The target is a virion structural protein.

Target sequence: MAVTIKRLAQAALSASVTTRYTAPAGATAQVTEIYLVNTGTTERKVSIYQGGAANGNMIINGLAIEPGGSVIIQDTKIVIAASQVLAAKQDVGTDITMTVYGVEEV

Starting minibinder sequence: EEEEEIEVNMPPPDEELAFFDRVLASGNYTGDPEAIARLMADRRADLEQEAEEAPDDDDGGRRKRKLKIRRIPPEQ

Predicted starting complex, target first:
């Protein structure tokens, strides 16, 4: 069993809920921090999903991020079980960059 | 630029606590083992305290939890 602290994912969001990180088979991950950067000129709202991409998986709904600003979600303790996912979207556009850090236990 | 808390709707913390218990018991870390063990122990203690303080809302097994966020405004 090995425990690694690493960047789990980094990508621009889109207006559709899309998988951003999938825990490997045989592994469990914990998300420790999520960075959200609005590179655009319009306020955007971010939604984040744990364990799946359905509305029942939504854990954050419409977190506002001011244009040109950043939000750091600290110390999340969100667990992603083996083969499950962390998914996300923004309300409009593709100008939010989401970076996810965490711990993988294999 | 200030820390604030947001309210989120998450499942009960059982899996998160079990994850911390497994990590702390394993002792096999791929980085600085003392630093990693301290970080995981601190995070477990915080989660256990939050779980004890959780609201009494029984919303389909989901519980309201508070997450800390930091907002960094755009440069002027």

The structures and binding effects described here, however plausible, are computed rather than measured.

The binder's R43, in helix 2, rests against target T32 and forms a salt bridge with D75, while its loop residue P74 lies against target E66, G68 and G69. If R43F and P74R go into the binder, is the complex more or less stable?

It is predicted to be about equally stable, so the starting design remains the parent sequence, the best so far and the basis for the next step. F43 spreads over target Q30, T32, D75 and K77, and R74 keeps only G68. The broader packing may offset the lost salt bridge and proline contacts.

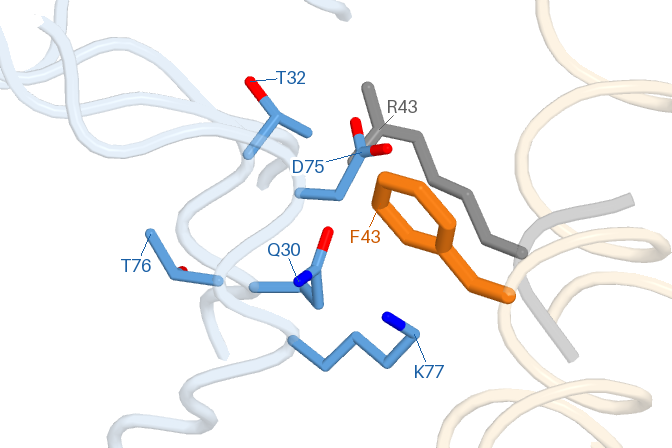
R43F beside target Q30, T32, D75 and K77, with the old side chain gray, the new one orange and target residues blue. Throughout, dashed lines are the polar contacts of just the one model drawn; the text goes by what most predictions agree on, which may be fewer bonds.

In strand 1, binder M10 contacts target I59 and I78, and R43 still pairs with target D75. What would you expect from M10I with R43D?

Expect roughly unchanged binding, and neither mutation is kept. I10 only grazes target I59. D43 hydrogen-bonds to target Q30 and meets K77, which may compensate for placing a negative charge near D75.

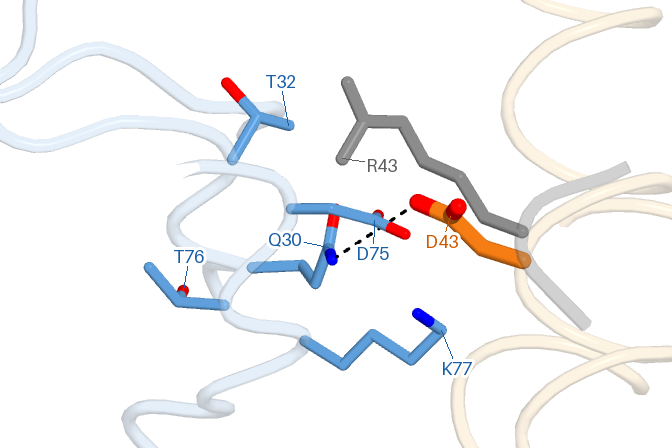
R43D with target Q30, T32, D75 and K77.

Binder P73, in the loop after strand 2, makes only glancing contact with target E66 and G69. Is the interaction likely to be reinforced by P73H?

No, it is predicted to stay much as it is, and the parent sequence stands. H73 leans on target E66 and hydrogen-bonds to it, but a bond near the end of the chain may gain little over bonds to water.

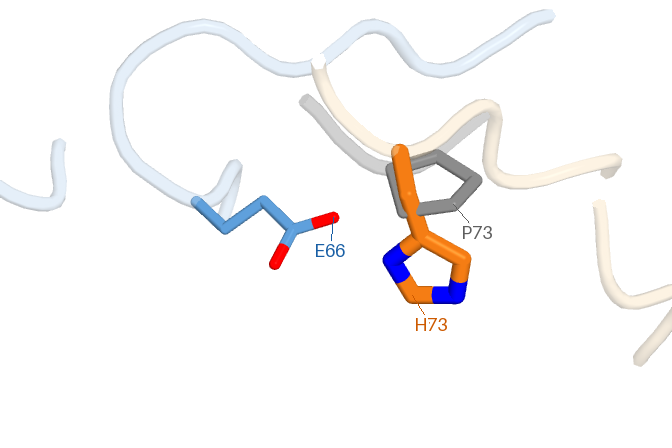
P73H next to target E66.

In strand 2, binder I69 nestles against target V71 and I73. Does I69W weaken or strengthen the association?

It weakens the predicted association and is dropped. The variant cannot be placed reliably on the target, so its contacts are unknown. Tryptophan may be too bulky for a hydrophobic site between closely paired strands.

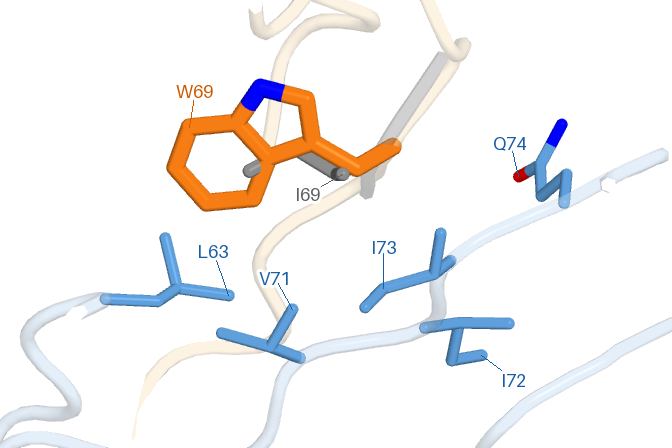
I69W among target L63, V71, I72, I73 and Q74.

Binder N9, in strand 1, just brushes target M58 and I59. Does N9Y tend to improve or spoil binding?

It seems to do neither in the prediction, so N9 stays. Y9 brushes the same two residues, suggesting that the ring finds little surface to bury.

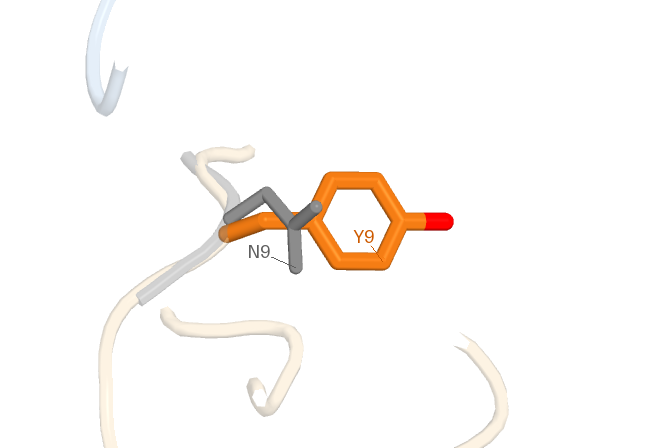
N9Y, with no target residue near enough to be drawn.

The binder's loop residue T30 hydrogen-bonds to the backbone of target V3 and to T4, while R43 meets target T32 and D75. Would T30V and R43Y make the complex more or less stable?

The modelled complex is more stable, and this variant becomes the parent sequence. V30 keeps only the backbone-to-backbone bond with target V3. Y43 covers target Q30, T32, D75 and K77, as phenylalanine does, and also hydrogen-bonds to D75. A ring with a hydroxyl plausibly suits this polar patch, although this step cannot divide the credit between the mutations.

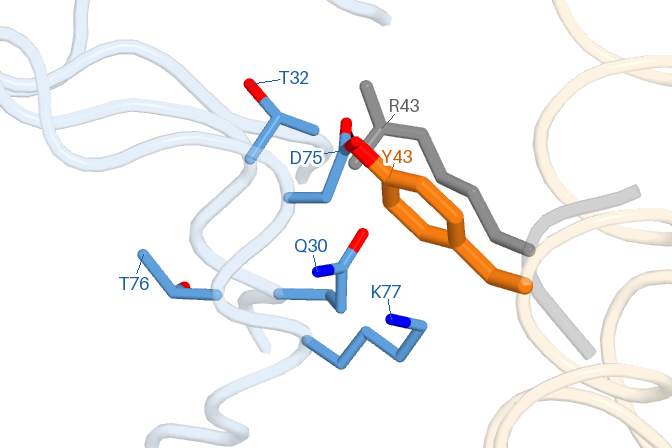
R43Y with target Q30, T32, D75 and K77.

In helix 1, binder E16 touches target V79 and binder F20 touches target Q30; in the following loop, Y29 rests on target V3. What would you expect from E16A, F20Y and Y29F together?

Expect stronger binding, probably, and all three join the parent sequence. A16 hardly reaches target K77 and V79, and both rings keep their partners. Binder P11, E15 and M40 pick up target Q50, V79 and V103, respectively. Removing polar groups beside the target's valines may help, but no single mutation can be credited.

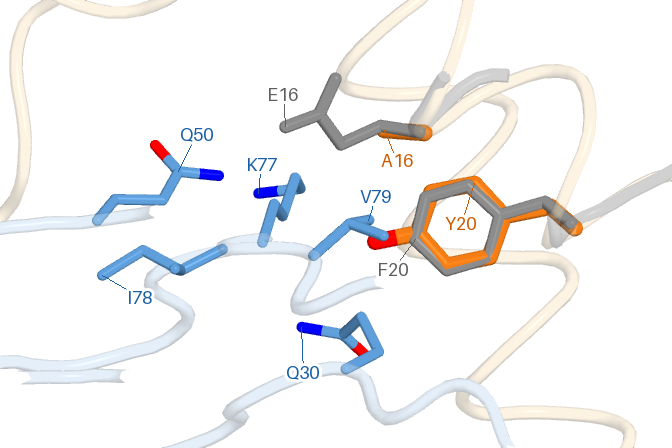
E16A and F20Y near target Q30, Q50, K77 and V79.

Binder R65, in strand 2, holds its positive charge close to that of target K77. Is R65W likely to reinforce the interaction?

No, it is predicted to undermine it, so R65 stays. W65 lies against target K77, but binder Y43 loses its packing with target Q30 and K77 and its hydrogen bond to D75. Disturbing that patch probably costs more than relieving the repulsion gains.

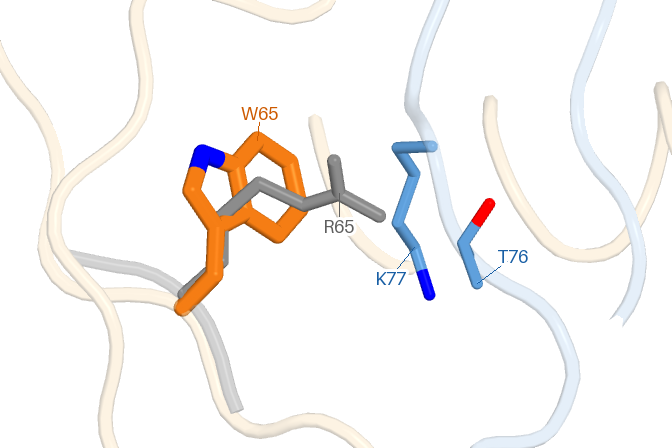
R65W beside target T76 and K77.

In strand 2, binder R70 pairs backbone to backbone with target I72, and binder I72 does so with target S70. Both side chains also touch the target strand. Do R70G and I72Q weaken or strengthen the association?

They are predicted to do neither and are not carried forward. The side-chain packing disappears while both backbone bonds survive, suggesting that strand pairing does most of the work at these positions.

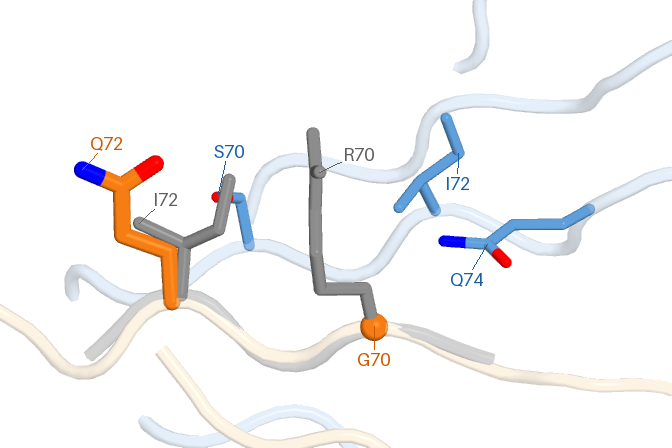
R70G and I72Q opposite target S70, I72 and Q74.

In helix 1, binder F19 lies on target T28 and Q30, and R22 touches target M1 and forms a salt bridge with E105. Binder P73 skims target E66 and G69. Do F19I, R22L and P73R tend to improve or spoil binding?

They spoil predicted binding badly and are discarded. No dependable bound arrangement emerges. Losing both an aromatic surface and a salt bridge may unseat helix 1, though P73R could also contribute.

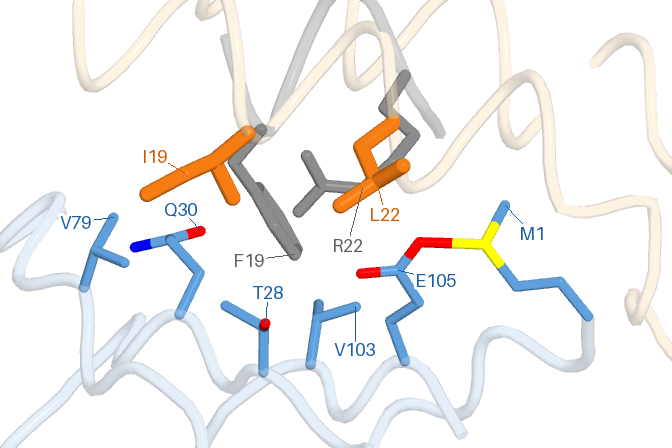
F19I and R22L, overlaid on the parent's pose, near target M1, T28, Q30 and E105.

The binder's loop residue N28 makes a backbone bond with target V3, its D46 in helix 2 grazes target K77, and its I72 pairs with target S70 and touches target I72. With N28F, D46G and I72A, is the complex more or less stable?

It is predicted to be far less stable, and the parent sequence is retained. The binder's placement is too uncertain for contacts to explain why. Glycine might loosen the helix, or phenylalanine might distort the loop.

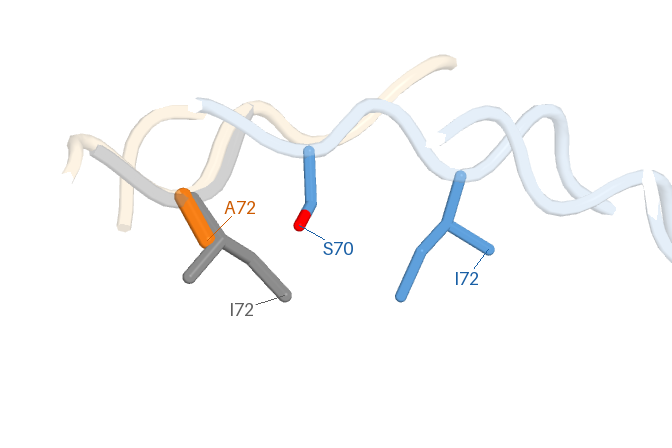
I72A opposite target S70 and I72.

Binder Y43 covers target Q30, T32, D75 and K77 and hydrogen-bonds to D75. What would you expect from the reversal Y43R?

Expect much weaker binding, so tyrosine stays. R43 restores the salt bridge with target D75 but leaves the rest of the patch. This mutation isolates position 43: in this parent sequence, broad packing combined with a hydrogen bond appears to be worth much more than the charge pair.

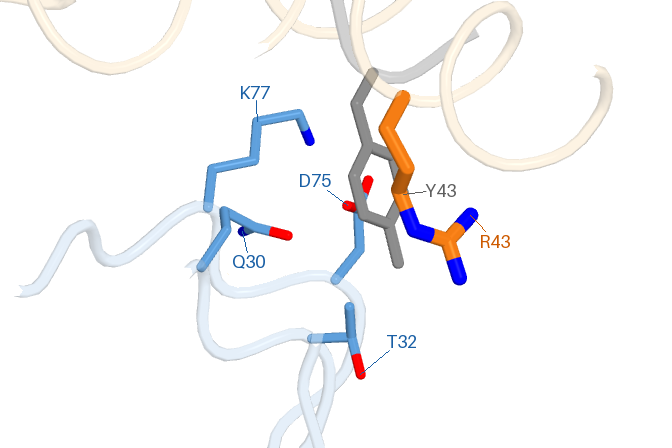
Y43R with target Q30, T32, D75 and K77.

Binder V23 in helix 1 contacts target V3 and E105, and I36 in helix 2 contacts target I5. In strand 2, binder R71 rests on target V71 and bonds to the backbone of A64. Are V23F, I36K and R71S likely to reinforce the interaction?

No, they are predicted to undermine it severely, and none is kept. Without a trustworthy structure, the candidate causes are crowding at position 23, a charge in a hydrophobic contact at 36 and lost reach at 71.

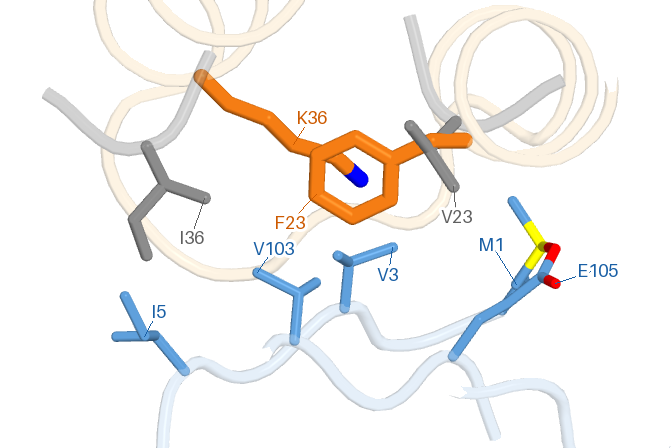
V23F and I36K, overlaid on the parent's pose, near target V3, I5, V103 and E105.

The binder's loop residue R62 hydrogen-bonds to the backbone of target G56. Does R62K weaken or strengthen the association?

It does neither in the computed result, so R62 remains. K62 bonds to the backbone of target G56 and M58. Either long, positive side chain seems able to serve the carbonyl groups here.

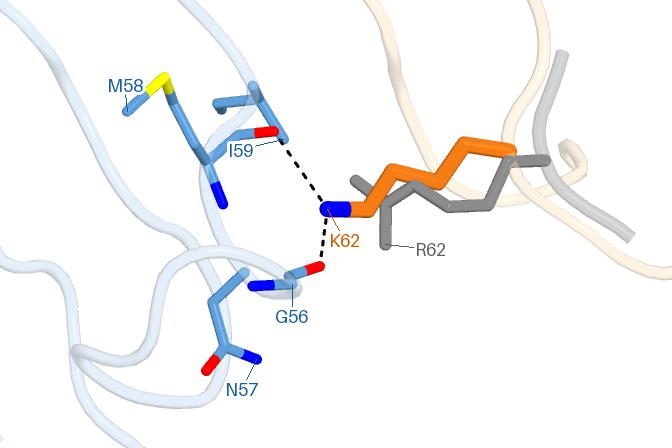
R62K beside target G56, N57, M58 and I59.

Binder A16 has only faint contact with target K77 and V79, as does its loop residue S26 with target M1. Do A16E and S26K tend to improve or spoil binding?

They tend to spoil it, according to the prediction, and are left behind. E16 again meets target V79, and K26 forms a salt bridge with target E105 and bonds to the backbone of V106. However, binder E15, R22 and M40 lose target V79, M1 and V103, respectively. The new polar contacts may not repay that lost packing.

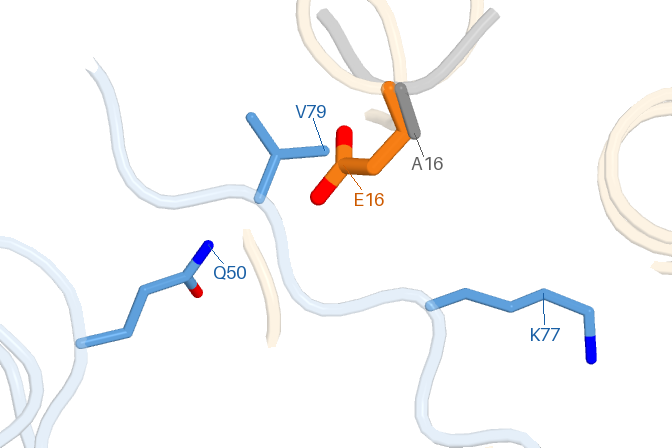
A16E near target Q50, K77 and V79.

In helix 2, binder I36 touches target I5 while E50 has no lasting partner on the target. Binder R70 pairs with and lies against target I72. If I36V, E50F and R70F go in, is the complex more or less stable?

The modelled complex is far less stable, and the parent sequence stands. V36 still touches target I5, F70 keeps only its backbone bond, and F50 settles on target K77. Binder Y43 loses target Q30, K77 and the hydrogen bond to D75. As with R65W, a new ring at target K77 may compete with the tyrosine.

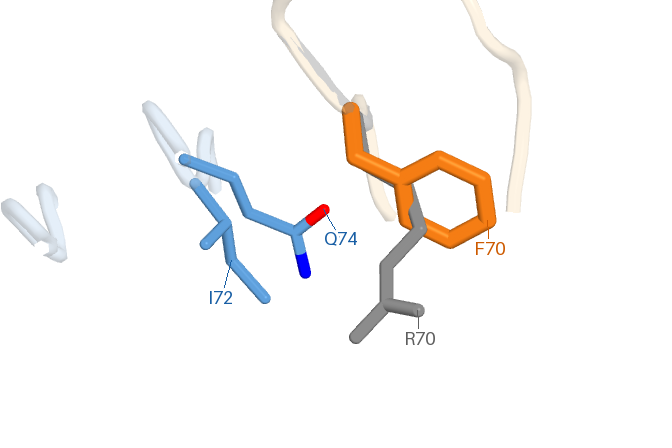
R70F opposite target I72 and Q74.

In strand 1, binder V8 sits against target I60. What would you expect from V8A?

Expect stronger binding, probably, and V8A enters the parent sequence. A8 scarcely reaches target I59 and I60. Binder I6 gains target I60 and F19 gains target E105, while M10 loses target I78. The smaller side chain may let the strand settle differently, but the contacts do not clearly explain the gain.

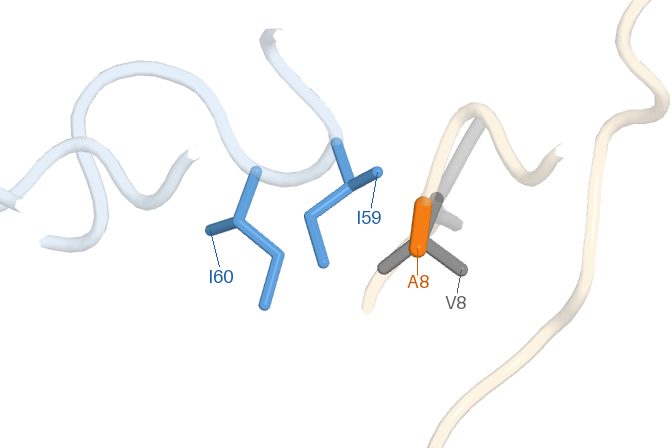
V8A beside target I59 and I60.

Binder R22 touches target M1 and pairs with the charge of E105. In strand 2, binder L67 fits against target I73 and T76, and K68 makes a backbone bond with target Q74. Is the interaction likely to be reinforced by R22H, L67N and K68Q?

No, predicted binding falls sharply and the mutations are dropped. The variant has no reliable position on the target. Glutamine could keep the backbone bond, so likelier causes are a lost salt bridge at position 22 and a polar residue facing target I73.

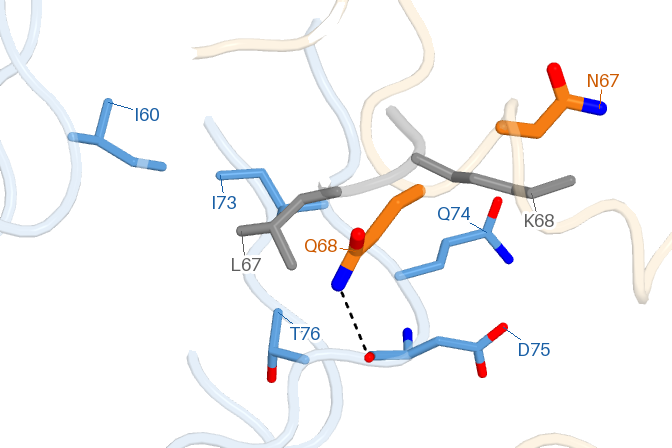
L67N and K68Q near target I60, I73, Q74 and T76.

Binder M10 contacts target I59, R22 engages target M1 and E105, and M40 in helix 2 rests on target V103. Do M10Q, R22A and M40I tend to improve or spoil binding?

They are predicted to spoil it greatly and are not kept. Q10 retains target I59 and bonds to the backbone of T76, and I40 retains target V103. A22 gives up the salt bridge, and binder Y43 again loses target Q30, K77 and its bond to D75. Either loss could account for the decline.

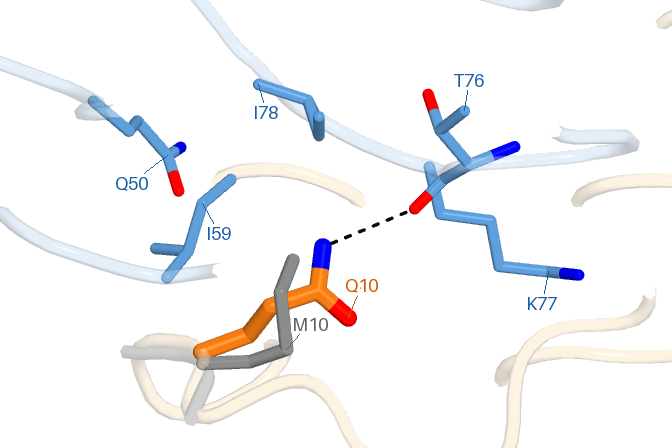
M10Q among target Q50, I59, T76, K77 and I78.

The best design overall carries V8A, E16A, F20Y, Y29F, T30V and R43Y. It is predicted to bind far better than the starting design, and its interface is modelled with confidence.

Final sequence: EEEEEIEANMPPPDEALAFYDRVLASGNFVGDPEAIARLMADYRADLEQEAEEAPDDDDGGRRKRKLKIRRIPPEQ

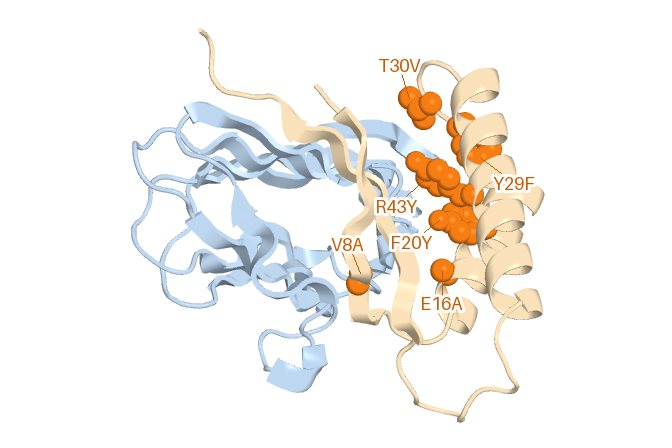
The whole final complex, with the target pale blue, the binder pale orange and side chains that differ from the start as orange spheres.

The predictions favor a binder that pairs its backbone with the target in several places: positions 68, 70 and 72 with target Q74, I72 and S70, positions 28 and 30 with target V3, and position 9 with target I59. Hydrophobic side chains support this pairing, with binder L67 and I69 on target I73, V23 and F29 on target V3, and I36 on target I5. Tryptophan is disfavored at binder position 69, and alanine is preferred to valine at 8.

The clearest side-chain preference is for tyrosine at binder position 43, covering target Q30, T32 and K77 while hydrogen-bonding to D75. The favored helix 1 has a small residue at 16, aromatic rings at 19 and 20, and R22 paired with target E105. Every variant lacking R22 fares far worse, although each carries other mutations too.

Binder positions 9, 62 and 73 tolerate the single mutations tried, and 70 and 72 accept glycine and glutamine with their backbone bonds intact. The predictions argue against extra aromatic rings near target K77 that disturb binder Y43 and, less certainly, against polar residues at binder positions 36 and 67 or new salt bridges that come at the expense of existing packing.